User: How can a nanobody grip a site where tryptophans, prolines and aliphatic side chains lie among charged groups? It has to cover the greasy parts while leaving the charges with water or a partner. The target is an MbtH protein from Streptomycetaceae.

Target: MSNEIRYVVAVNDEEQHALWPDGAPLPAGWRAEGFAGTEAECTAHVDRVWPDIRPLSLRRRLAGHPDAREDAR

Starting nanobody: QVQLQESGGGLVQAGGSLRLSCAASGNTFSLYAMGWYRQAPGKEREFVAAILRSGKADYADSVKGRFTISRDNAKNTVYLQMNSLKPEDTAVYYCASYLGDYWGQGTQVTVSS

Advisor: Each substitution can be read against that problem. All structures and binding effects here are computed, not measured. Numbering runs sequentially along each chain, without an antibody scheme. Each variant is compared with the baseline, the best design so far. Initially that is the starting nanobody, which has no reliable placement on the target.

User: Which way does leucine 99 to aspartate, in the binder's CDR3, shift affinity?

Advisor: Downward; predicted affinity drops. A carboxylate replaces a hydrophobic side chain, but neither design docks convincingly, so no contacts explain the loss. Leu99 stays.

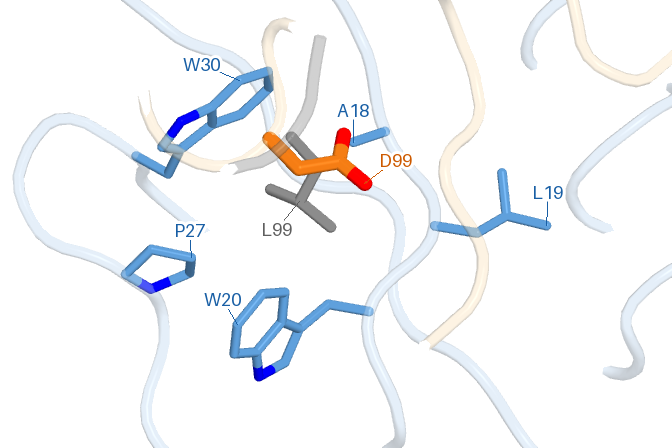
Leucine 99 to aspartate, with the old side chain gray, the new one orange, and target residues including Trp20, Pro27 and Trp30 blue. Here and below, any dashes link polar atoms that lie close in one sampled model; the description keeps to bonds found in a majority of the models.

User: True or false: tyrosine 98 to methionine, also in CDR3, changes binding very little.

Advisor: False; predicted binding improves greatly. The nanobody now has a defined pose, with Met98 resting on target Pro55 and its backbone hydrogen-bonding to target Gln16. A flexible chain may fit where a broad ring could not. This becomes the baseline.

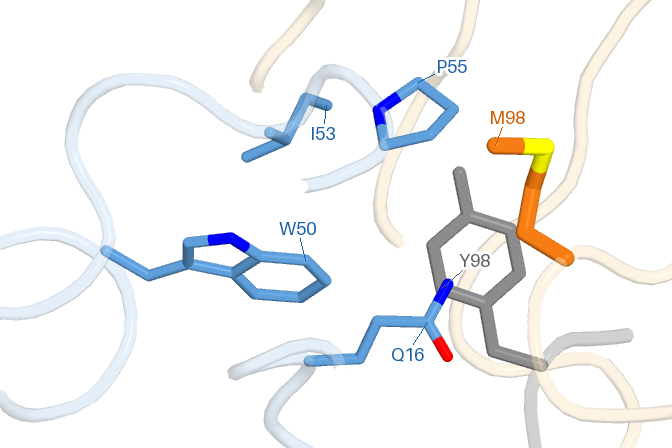
Tyrosine 98 to methionine, with target Gln16, Trp50, Ile53 and Pro55.

User: Take threonine 28 to isoleucine and tyrosine 32 to phenylalanine in CDR1, with lysine 56 to arginine and aspartate 58 to asparagine in CDR2. Is binding tightened or loosened?

Advisor: Tightened, by the look of the prediction. Ile28 meets target Tyr7, Leu19 and Glu39, where threonine had no lasting contact. Phe32 keeps target Ala18 and Leu19 and adds His17 and Val46. Arg56 trades target Ile53 for Asp47 and hydrogen-bonds to the backbone of Trp50 as well as Pro51. Asn58 retains the hydrogen bond to target Ile53's backbone while removing a negative charge beside Asp52.

Fuller packing and less repulsion plausibly help, though no substitution can be credited alone. All four carry forward.

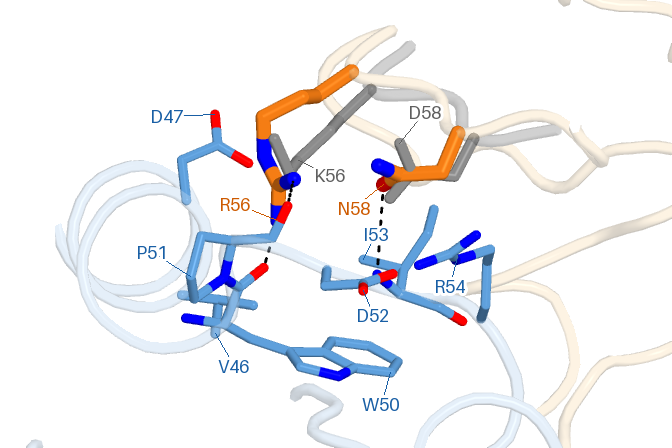
Lysine 56 to arginine and aspartate 58 to asparagine, with target Asp47, Trp50, Pro51, Asp52 and Ile53.

User: Where does affinity go with isoleucine 28 to lysine, phenylalanine 29 to tryptophan and asparagine 58 to phenylalanine?

Advisor: Sharply downward in the prediction, and no dependable pose remains. Phe29 had nestled among target Ala18, Trp20, Pro27 and Trp30, where tryptophan may be too large. Disturbing the contacts of Ile28 or Asn58 could matter as much.

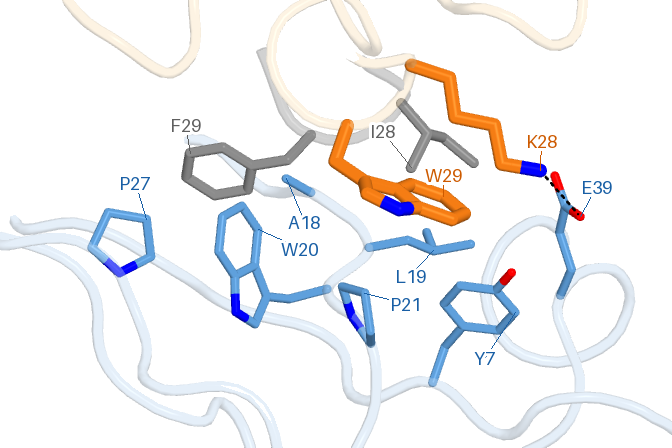
Phenylalanine 29 to tryptophan and isoleucine 28 to lysine, with target Tyr7, Trp20, Pro27 and Glu39.

User: True or false: leucine 99 to serine makes little difference.

Advisor: False; modelled binding deteriorates badly. Leucine only grazed target Gln16, and serine touches target Trp30, but the nanobody shifts. Phe32 gains target Trp20 and Trp30, while Ile28 loses target Tyr7 and Glu39, and Phe29 loses target Ala18. That rearrangement of CDR1 may be the cost.

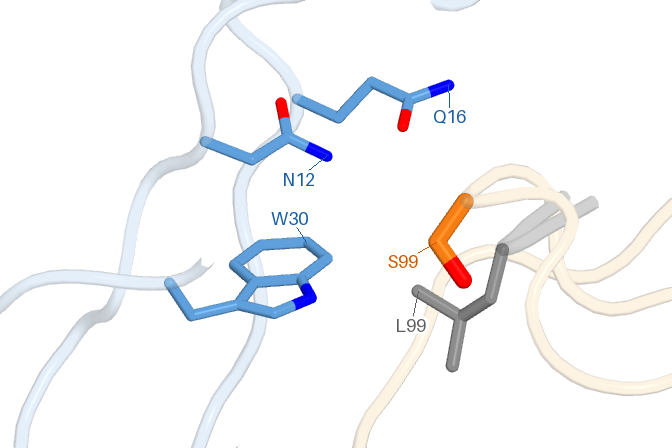
Leucine 99 to serine, with target Asn12, Gln16 and Trp30.

User: Does methionine 98 to glutamate tighten or loosen binding?

Advisor: It is predicted to loosen it greatly. Met98 had a backbone hydrogen bond to target Gln16, and the variant cannot be placed reliably. Glutamate offers the same backbone, so its charge probably suits these largely nonpolar surroundings poorly.

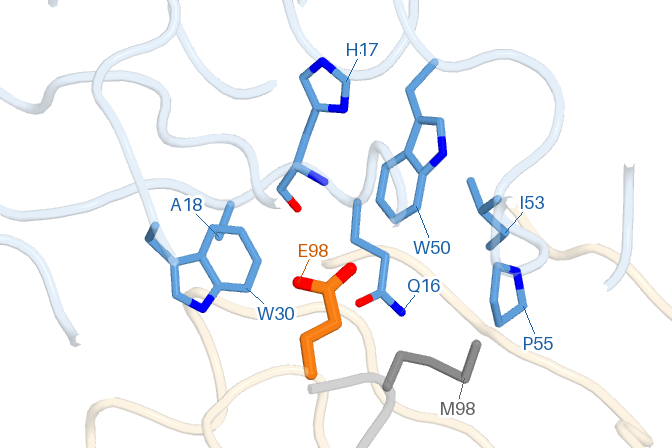
Methionine 98 to glutamate, with target Gln16, Trp50, Ile53 and Pro55.

User: Predict the direction for phenylalanine 29 to proline, isoleucine 51 to leucine in CDR2, and leucine 99 to isoleucine.

Advisor: Downward; expected affinity falls steeply and the pose becomes uncertain. Ile51 and Leu99 hardly touched the target, so losing the well-packed Phe29 ring is the natural suspect, although it is not isolated.

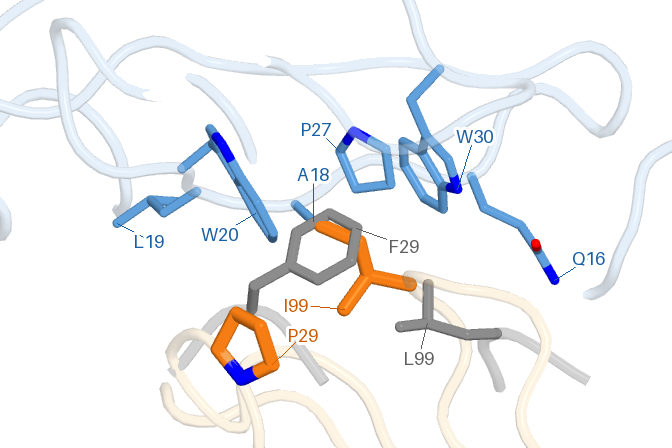
Phenylalanine 29 to proline and leucine 99 to isoleucine, with target Gln16, Trp20, Pro27 and Trp30.

User: True or false: serine 54 to histidine, in CDR2, leaves binding much the same.

Advisor: False; computed binding is far weaker. Histidine keeps serine's hydrogen bond to target Asp47 and adds packing there and on Thr43. Elsewhere, Phe32 gains target Trp20 and Trp30, and Met98 packs against target Gln16. However, Ile28 leaves target Tyr7 and Glu39, and Phe29 leaves target Ala18. These distant losses may outweigh the gains.

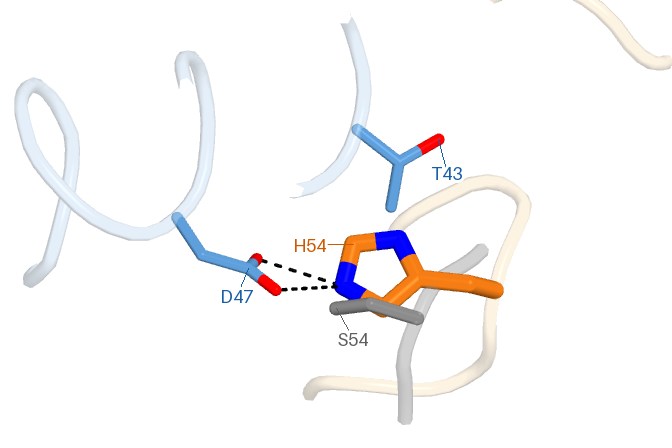
Serine 54 to histidine, with target Thr43 and Asp47.

User: Is binding tighter or looser with phenylalanine 32 to tryptophan, isoleucine 51 to phenylalanine, leucine 52 to methionine and tyrosine 59 to asparagine?

Advisor: Much looser, as modelled, with no settled placement. Phe32 had fitted against target His17, Ala18, Leu19 and Val46, and Leu52 against target Trp50 and Ile53. Larger rings may crowd the interface or the nanobody itself, but the four effects cannot be separated.

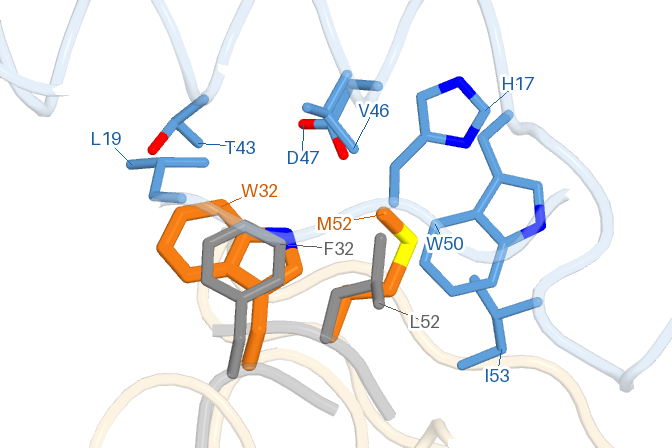
Phenylalanine 32 to tryptophan and leucine 52 to methionine, with target His17, Leu19, Val46, Trp50 and Ile53.

User: How does affinity move with alanine 50 to serine, leucine 52 to asparagine, asparagine 58 to aspartate and leucine 99 to arginine?

Advisor: Far downward, the prediction says, and the docking is unreliable. In CDR2, Ala50 and Leu52 had covered target Ile53, which polar replacements would probably do poorly. Asp58 also restores a negative charge that previously sat near target Asp52.

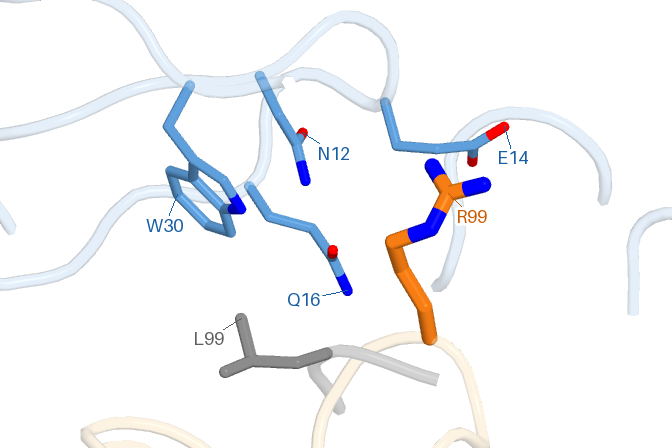
Leucine 99 to arginine, with the variant laid onto the baseline's pose beside target Asn12, Glu14, Gln16 and Trp30.

User: True or false: alanine 50 to proline, arginine 53 to asparagine and tyrosine 59 to arginine, all in CDR2, barely alter binding.

Advisor: False; predicted binding deteriorates severely, leaving no clear pose. Neutral asparagine cannot replace Arg53's salt bridge to target Glu39, and proline may distort the backbone facing target Ile53. Tyr59 had only brushed target Arg54.

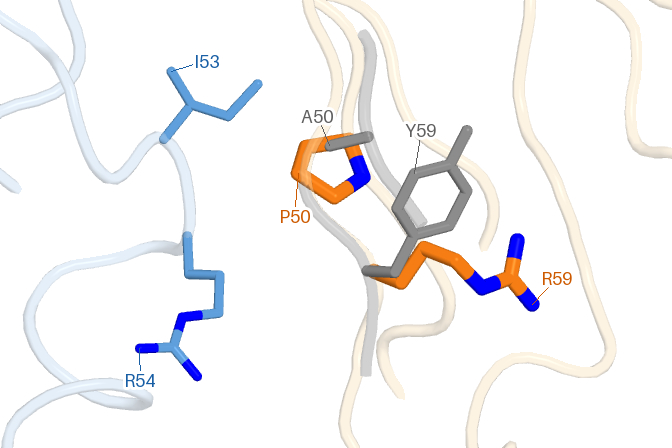
Alanine 50 to proline and tyrosine 59 to arginine, with target Ile53 and Arg54.

User: With phenylalanine 32 to leucine, arginine 53 to histidine and leucine 99 to serine, is binding tightened or loosened?

Advisor: Greatly loosened, by the computed result, and no trustworthy pose emerges. Leucine offers less packing surface than Phe32, and a shorter, mostly neutral histidine is unlikely to pair with target Glu39. Ser99 is also unfavorable alone on this baseline.

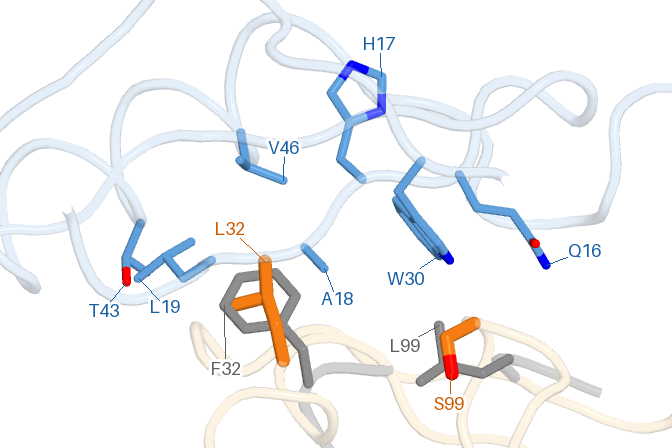
Phenylalanine 32 to leucine and leucine 99 to serine, with target Gln16, His17, Leu19, Trp30 and Val46.

User: Which direction follows from arginine 56 to lysine, asparagine 58 to aspartate, methionine 98 to glycine and leucine 99 to phenylalanine?

Advisor: Downward; modelled affinity drops a long way. The hydrogen bonds at binder positions 56, 58 and 98 survive, and Phe99 reaches target Pro27 and Trp30. But Lys56 loses target Asp47, and Asp58 faces the like charge of target Asp52. The pose also shifts, with the same CDR1 gains and losses seen for Ser99 alone. Any of these could contribute.

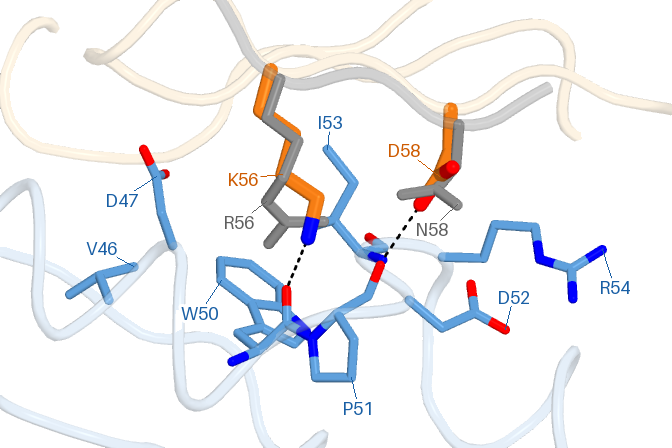
Arginine 56 to lysine and asparagine 58 to aspartate, with target Asp47, Pro51, Asp52 and Ile53.

User: True or false: alanine 33 to serine and methionine 34 to arginine in CDR1, with leucine 52 to lysine and arginine 56 to glycine, change little.

Advisor: False; expected binding is much poorer, without a credible pose. Ala33 and Leu52 had both lain against target Trp50, which probably prefers nonpolar neighbors, and glycine cannot reproduce Arg56's side-chain contacts. Met34 had no consistent contact to lose.

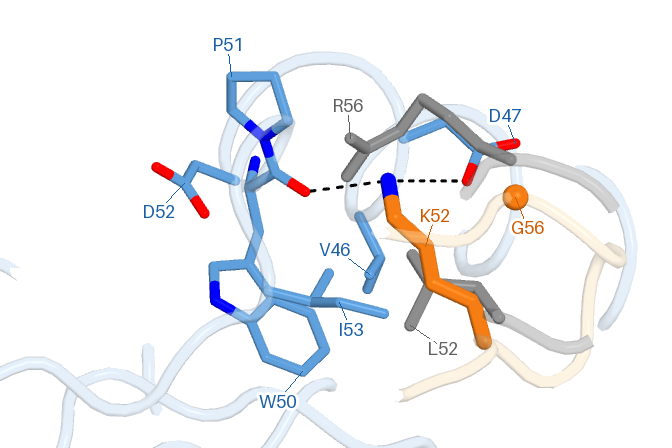
Leucine 52 to lysine and arginine 56 to glycine, with target Asp47, Trp50, Pro51 and Ile53.

User: Do serine 30 to phenylalanine in CDR1, alanine 33 to leucine and leucine 99 to serine tighten or loosen binding?

Advisor: They tighten it, according to the prediction. Where alanine touched only target Trp50, Leu33 also reaches target Gln16 and Ile53. Ser99 meets target Trp30, while binder position 30 still has no steady contact. Framework Asp61 gains a salt bridge to target Arg54, and Met98 loses its hydrogen bond to target Gln16.

Leu33 filling spare room is a plausible but unisolated explanation. Since Ser99 alone is unfavorable, its companions apparently offset or change its effect. All three enter the baseline.

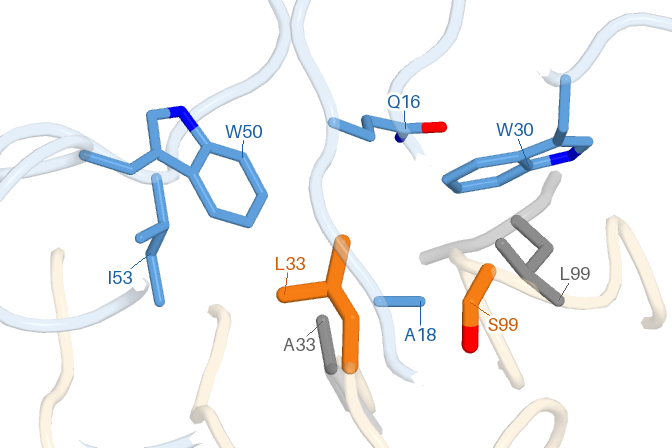
Leucine 99 to serine and alanine 33 to leucine, with target Gln16, Trp30, Trp50 and Ile53.

User: Which way does leucine 52 to isoleucine shift affinity?

Advisor: Downward; predicted affinity drops sharply, so Leu52 stays. Both isomers contact target Trp50 and Ile53. Met98 loses target Pro55 and Ile28 gains target Leu19, but these small changes do not readily explain so large a loss.

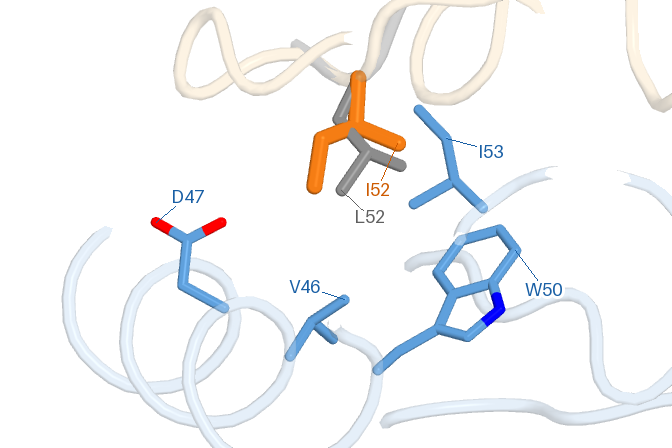
Leucine 52 to isoleucine, with target Val46, Asp47, Trp50 and Ile53.

User: Which design comes out best?

Advisor: The one carrying Ile28, Phe30, Phe32, Leu33, Arg56, Asn58, Met98 and Ser99, predicted to bind far better than the start: QVQLQESGGGLVQAGGSLRLSCAASGNIFFLFLMGWYRQAPGKEREFVAAILRSGRANYADSVKGRFTISRDNAKNTVYLQMNSLKPEDTAVYYCASMSGDYWGQGTQVTVSS

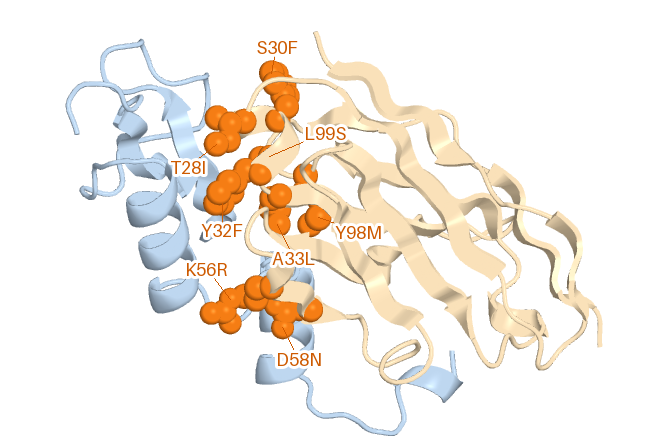
The whole final complex, with the target pale blue, the binder pale orange and side chains that differ from the start as orange spheres.

User: What does this target want from a binder?

Advisor: The predictions favor closely fitted nonpolar side chains. Ile28 lies on target Tyr7, the Phe29 ring among target Trp20, Pro27 and Trp30, and Phe32 against target Leu19 and Val46. Leu33, Ala50 and Leu52 together cover target Trp50 and Ile53, while Met98 and framework Phe47 meet target Pro55.

Around these, they favor complementary polar groups: Arg53 for target Glu39, Ser54 and Arg56 for target Asp47, Asp61 for target Arg54, and neutral Asn58 beside target Asp52.

Single substitutions argue against tyrosine or glutamate at binder position 98, histidine at 54 and isoleucine at 52. At 99, aspartate is disfavored and serine succeeds only in combination. Grouped substitutions suggest, less firmly, avoiding polar residues over target Trp50 and Ile53 and leaving binder Phe29 and Phe32 intact. New local contacts do not pay in the variants where Ile28 and Phe29 lose part of their packing.